# Fitting a minibinder to an Asp23/Gls24 family protein

The binder covers a strand of the target, the helix beside it and the neighbouring loops, a surface that mixes small hydrophobic side chains with threonines, glutamines and arginines. The target is an Asp23/Gls24 family envelope stress response protein from Streptomycetaceae.

Target sequence: MNPMTGSPQERGTELAVARAVAAVPGVAYLSPRLTDRLRSRTAPGVTVRLHTAPDRWEVAIALAVRTGHQAARTAQQVREAVTEAVHSTYPQTLTTPVRVTVTVTAIV

Starting binder, 68 residues: QIPFDYKNPEERAALLKKFKKQGFNYKELKEAAKTGRPPLTVDEEGIEEQLFYLNIFQILYDEAQLSQ

All structures and outcomes here are predictions from a model, with no experimental test behind them.

Initially, binder G36, L40 and V42 form backbone hydrogen bonds with target I107, V104 and V102, respectively. The binder's third helix runs across target R79, Q76, A72, Q70 and I107. Each round mutates the template, meaning the best binder so far, and is judged against it.

## Round 1

Q: What does V42L/Y61I do to the starting design?

A: The variant is predicted to bind worse and is dropped. Binder V42 paired with target V102, while Y61 lay against target I107. Leucine lacks valine's strand-favoring β-branch, and isoleucine offers less surface than tyrosine. Either could matter, but the variant cannot be placed reliably on the target.

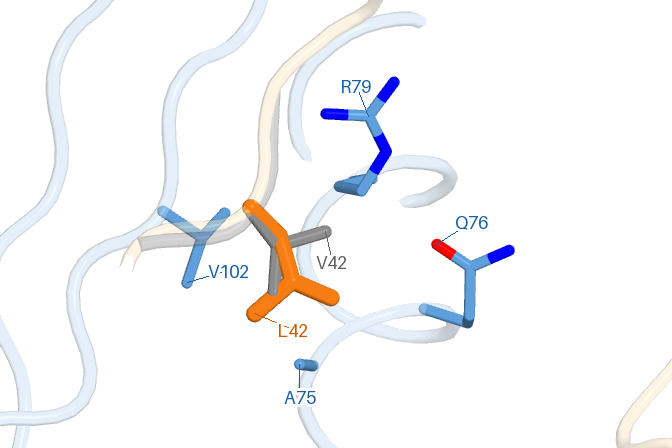
V42L near target A75, Q76, R79 and V102, with the old side chain gray, the new one orange and target residues blue. In every panel, a dashed line is a polar contact in that particular model; a bond that most other predictions lack is treated as absent in the text.

## Round 2

Q: How does the loop take G36M/P38L?

A: This is a predicted loss, so the template stays. Binder G36 bonded to the backbone of target I107, and P38 rested on target V104 and A106. Replacing glycine and proline may reshape the loop, although the new binding geometry is too uncertain to tell.

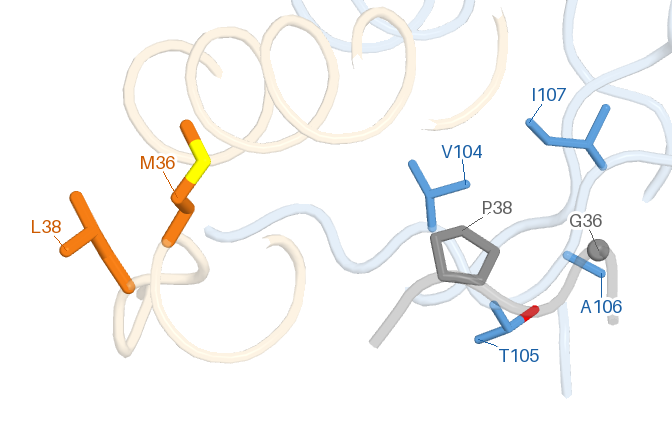
G36M/P38L laid onto the template's pose, beside target V104, T105, A106 and I107.

## Round 3

Q: What follows from E44R/E45S/F57W?

A: The set is predicted to be harmful and is discarded. Binder E44 formed a salt bridge with target R79, E45 grazed target R99, and F57 covered target I107. Arginine might be repelled here and tryptophan might crowd, but no dependable pose supports either explanation.

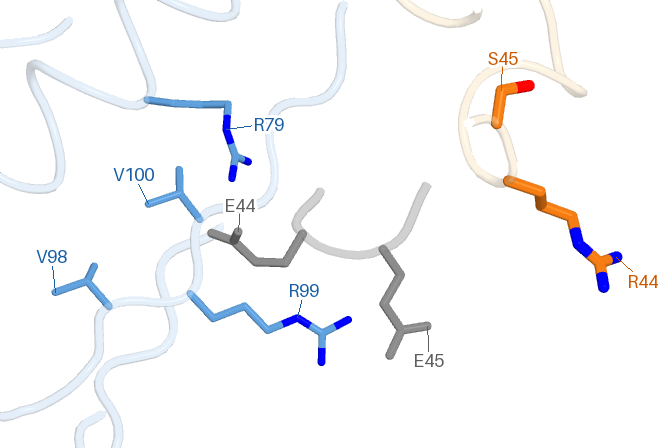
E44R/E45S laid onto the template's pose, beside target R79, V98, R99 and V100.

## Round 4

Q: How does T41M/E44T/L54V fare?

A: It is a poorer predicted binder, with uncertain placement, and is set aside. Methionine lacks the hydroxyl that suits binder T41 to hydrogen bonding with target T103, and threonine cannot keep E44's salt bridge. Valine may fall short of target A71, A72 and V104, which L54 reached. Their separate costs are unknown.

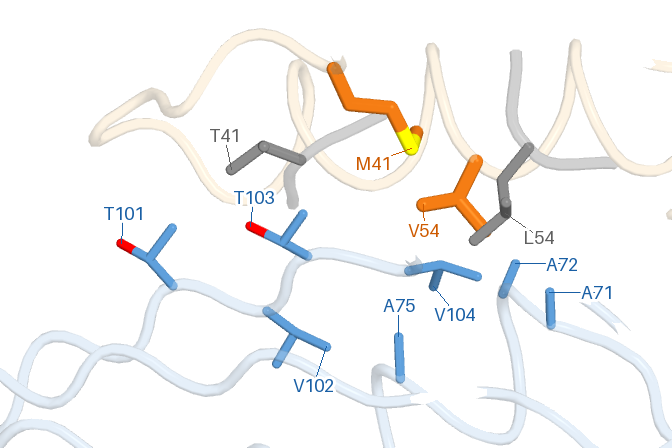
T41M/L54V with target A71, A72, A75 and T101 through V104.

## Round 5

Q: What is the effect of E45Q/L51H/F57M?

A: It is predicted to be damaging, and the template stands. Binder L51 lay against target A72 and Q76, where histidine may be too polar. The binder also gives up a charge near target R99 and a ring on target I107. The replacements' contacts cannot be established.

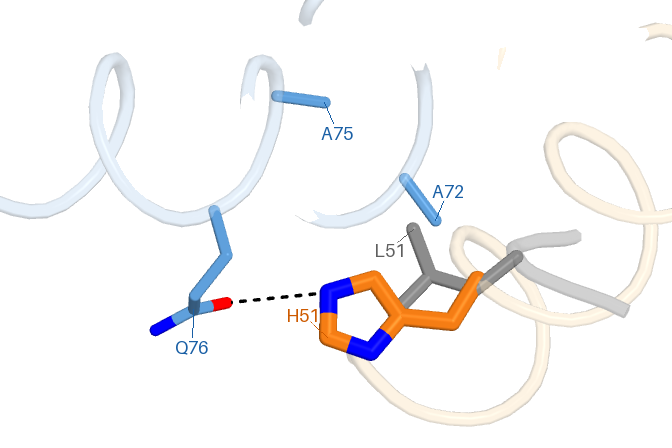
L51H beside target A72, A75 and Q76.

## Round 6

Q: What happens with R37Q/Y61W?

A: The pair is predicted to be tolerated, without a gain, and is not kept. Binder W61 meets target I107 as tyrosine did, so either ring seems acceptable. Q37 loses arginine's light touch on target T105 and A106. Binder G36's backbone bond and P38's contact with target V104 also disappear, at no evident net cost.

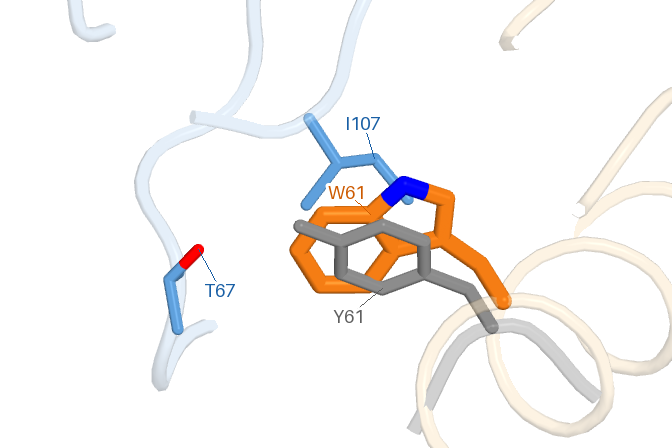
Y61W beside target T67 and I107.

## Round 7

Q: How does E44Q/I47E compare with the template?

A: Predicted binding is about the same, so the template remains. Binder Q44 loses the salt bridge to target R79, while E47 forms one in place of isoleucine's packing. Moving the charge plausibly amounts to an even trade.

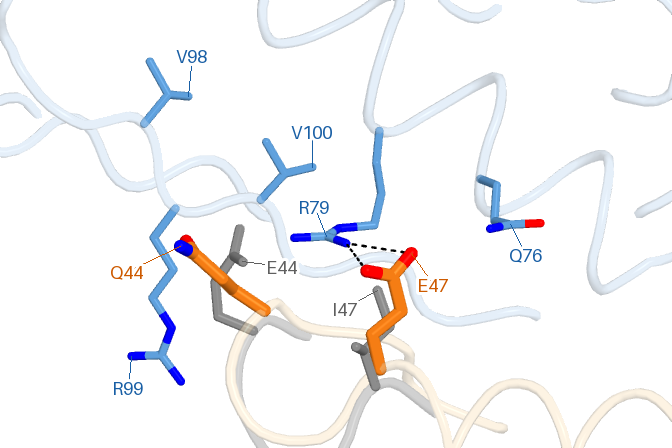
E44Q/I47E with target Q76, R79, V98, R99 and V100.

## Round 8

Q: How does the strand take L40I/V42I?

A: The variant is predicted to bind better and becomes the template. Both positions keep their backbone bonds to target V104 and V102, while binder E44 loses its salt bridge. These contacts do not explain the gain, though β-branched isoleucines may steady the strand while supplying hydrophobic bulk.

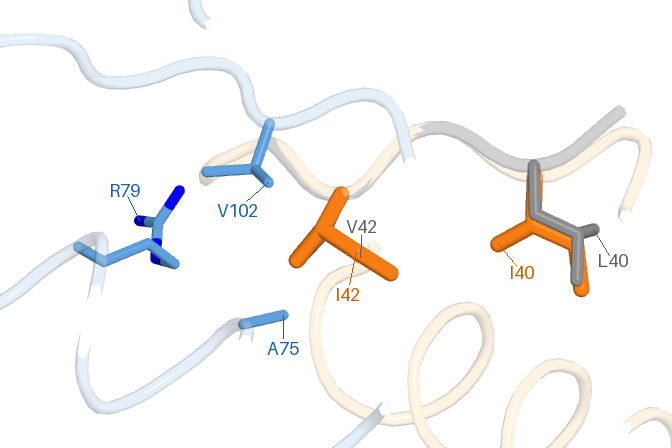
L40I/V42I near target A75, R79 and V102.

## Round 9

Q: What comes of I2H/D43F?

A: It is predicted to be harmless but no improvement, and is not adopted. Binder position 2 loses a faint contact with target Q76. D43 rested against target T101, whereas phenylalanine only skims target R79, V100 and T101. Salt bridges from binder E44 and E45 to target R79 and R99 appear and may compensate.

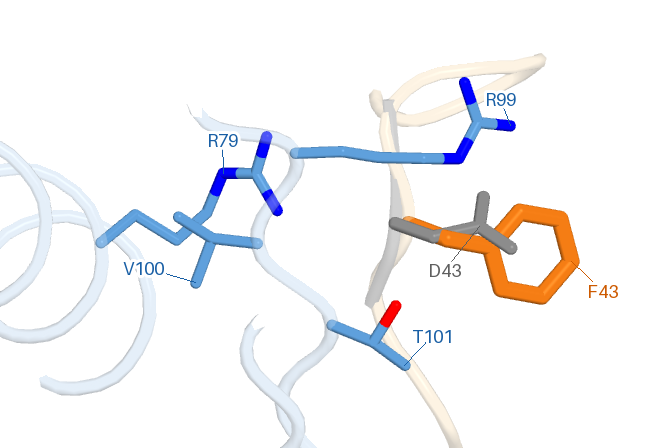
D43F with target R79, R99, V100 and T101.

## Round 10

Q: What does I2L/P38V/L51Y do?

A: It gives a predicted gain, and all three mutations carry forward. Binder Y51 retains leucine's packing against target A72 and Q76 and adds a hydrogen bond to Q76. V38 only brushes the target strand where proline sat firmly, and L2 has no lasting contact. The new bond is an appealing explanation, but tyrosine's contribution is not isolated.

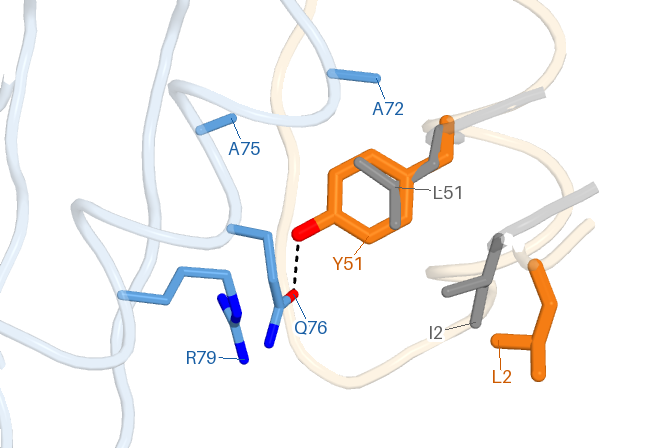
I2L/L51Y near target A72, A75, Q76 and R79.

## Round 11

Q: How does the third helix respond to I47E/I59V?

A: The variant is predicted to bind far worse and is discarded. Binder I47 leaned on target R79, but this glutamate finds no steady partner. Unlike in round 7, binder E44 is still present and might compete with it. Position 59 has no stable target contact before or after, though it could affect the binder's fold.

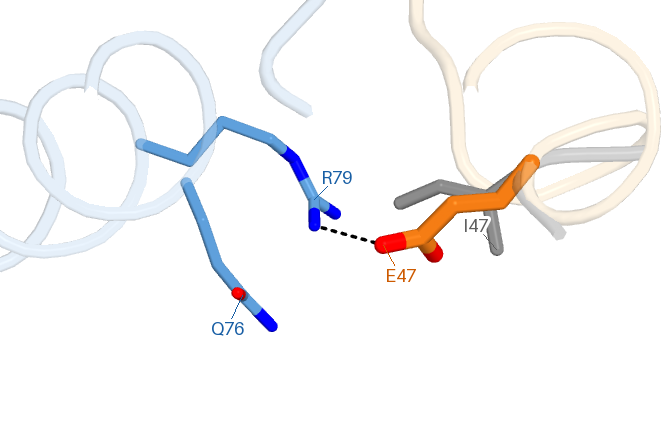
I47E beside target Q76 and R79.

## Round 12

Q: What is the result of R37K/Y51L?

A: The pair is predicted to be neutral, so the template keeps R37 and Y51. Lysine grazes target T105 and A106 as arginine did. Leucine still lies against target A72 and Q76 without the hydrogen bond, which suggests that this bond is dispensable and may not explain round 10.

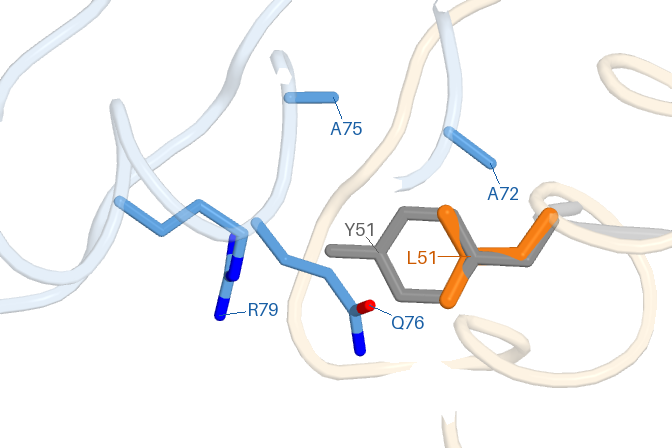
Y51L with target A72, A75, Q76 and R79.

## Round 13

Q: How does E10K/P39N/I47E fare?

A: Predicted binding hardly changes, and none of the mutations is kept. Binder position 10 stays off the interface, E47 again loses hold of target R79, and N55 loses its bond to target Q70. N39, like proline, only skims the target, but its neighbour V38 now settles against target V104 and T105, perhaps offsetting the losses.

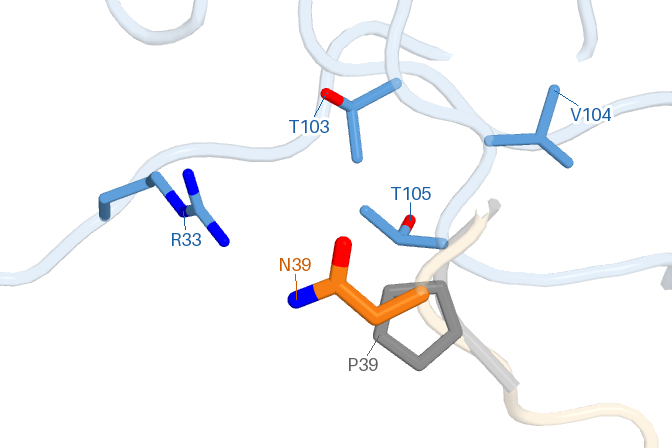
P39N with target R33, T103, V104 and T105.

## Round 14

Q: What does Y61N/Q65R do near the binder's C-terminus?

A: It is predicted to be advantageous and joins the template. Binder Y61 covered target T67 and I107, whereas asparagine scarcely reaches I107. Q65 had no steady contact, but arginine lies against target T67 and hydrogen bonds to the backbone of I107. Its long side chain seems to take over from the ring.

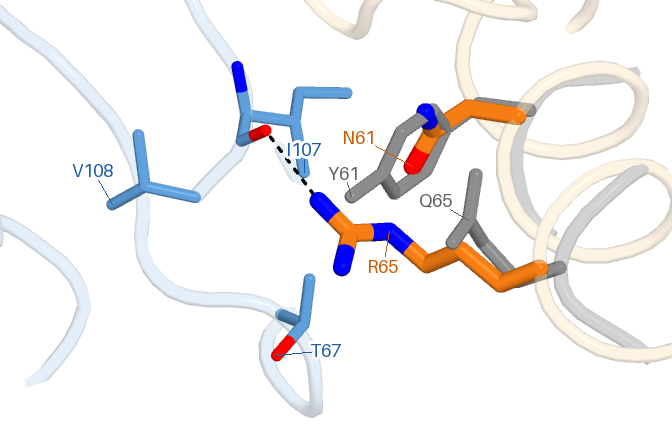
Y61N/Q65R beside target T67, I107 and V108.

## Round 15

Q: What follows from L2Q/P39N?

A: This is a better predicted binder and the new template. Binder L2 had come to rest on target A72 and Q76, contacts that glutamine gives up, and D43 stops packing against target T101. N39 touches the target only lightly, yet V38 again closes onto target V104 and T105. The echo of round 13 suggests that replacing proline lets the neighbour fit better.

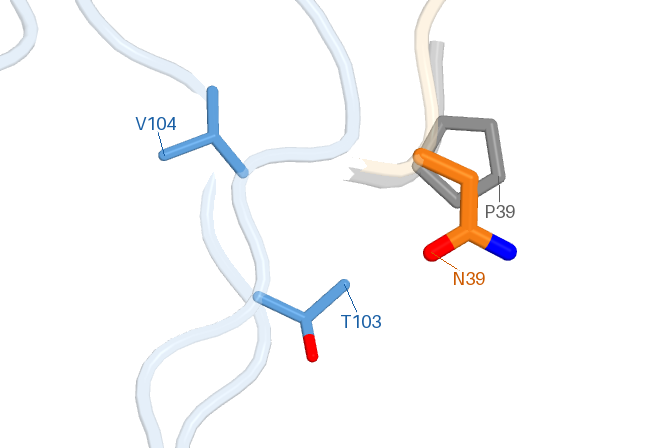
P39N beside target T103 and V104.

## Round 16

Q: What is the effect of I42Q/D43Q?

A: The predicted loss is large, and the template stays. Binder Q42 keeps its backbone bonds to target R79 and V102 but puts a polar amide where a hydrophobic side chain sat. Q43 trades aspartate's salt bridge to target R99 and hydrogen bond to target T101 for packing against T101. Either change may be costly, and a new bridge from binder E45 to target R99 does not rescue them.

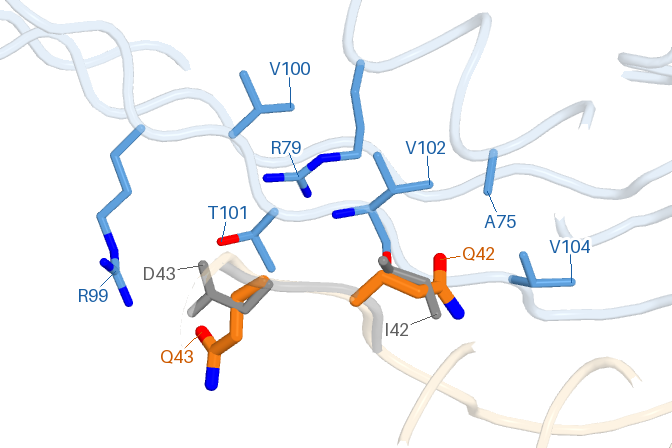
I42Q/D43Q with target A75, R79, R99 through V102, and V104.

## Round 17

Q: How does I42V/I47E compare?

A: It is predicted to bind worse and is dropped. Binder V42 stays paired with target V102 and rests against it, but loses the backbone bond to target R79. E47 swaps packing for a salt bridge to that arginine, and binder E44 and E45 gain bridges too. Added charge pairs apparently cannot replace the fit of the isoleucines.

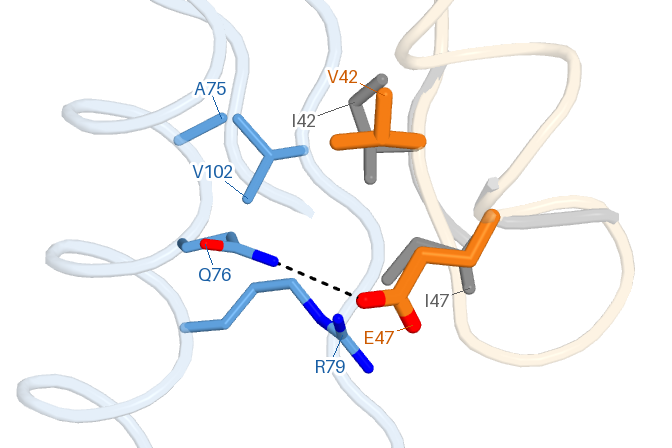
I42V/I47E near target A75, Q76, R79 and V102.

## Round 18

Q: What happens with Y51F/F57I?

A: The pair is predicted to be harmful and is not kept. Binder F51 retains its packing but loses hydrogen bonding to target Q76, while I57 hardly reaches target I107. Binder D43 also loses its salt bridge, although it and V38 gain some packing. Since round 12 tolerated losing tyrosine's hydroxyl, the missing F57 ring is the likelier cause, though it is not isolated.

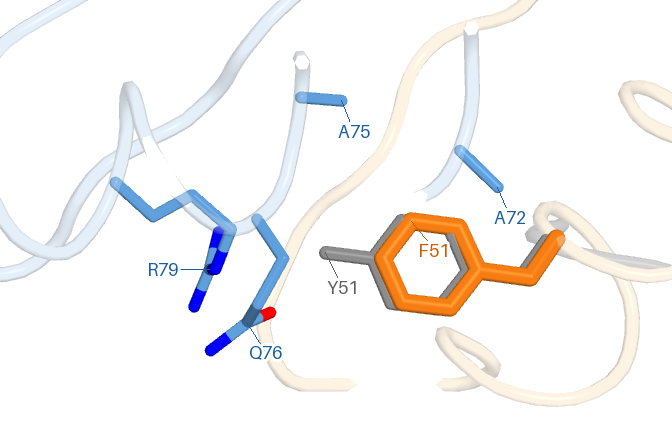
Y51F beside target A72, A75, Q76 and R79.

## The final design

The best design comes from round 15. It carries I2Q/P38V/P39N/L40I/V42I/L51Y/Y61N/Q65R and is predicted to bind far better than the start, with a confidently modelled interface.

Final sequence: QQPFDYKNPEERAALLKKFKKQGFNYKELKEAAKTGRVNITIDEEGIEEQYFYLNIFQILNDEARLSQ

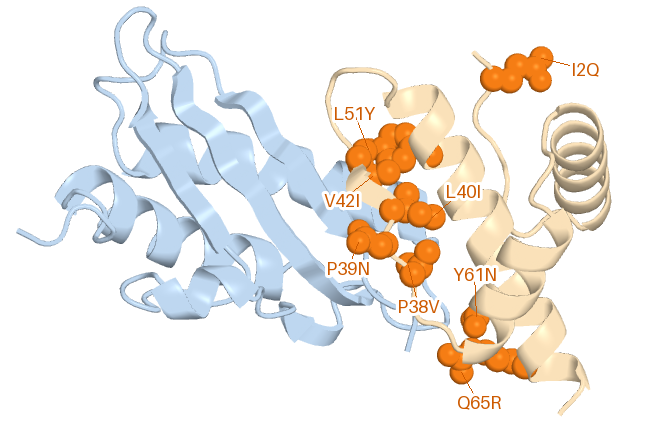
The final complex, with the target pale blue, the binder pale orange and side chains that differ from the start as orange spheres.

## What this target wants

The predictions favor a binder strand paired with target V102 and V104, with isoleucines at binder positions 40 and 42. Alongside them, binder T41 hydrogen bonds to target T103, and acidic D43 meets target R99 and T101. In the preceding loop, they favor V38 with N39, which extends backbone pairing to target T105, while G36 holds target I107.

On the binder's third helix, the favored pattern is hydrophobic I47 against target R79, tyrosine or leucine at 51 against target A72 and Q76, L54 against target A71, A72 and V104, and the F57 ring on target I107. Polar N55 and Q58 bond to the target's H69 to A71 stretch, and a long R65, accompanied by N61, reaches target T67 and I107.

Because the mutations came in groups, the cautions are inferences. The predictions argue against making binder position 42 polar while removing the charge at 43, and against replacing F57. Glutamate at 47 never appears in a predicted gain, and extra salt bridges seem a poor reason to give up well-fitted hydrophobic side chains.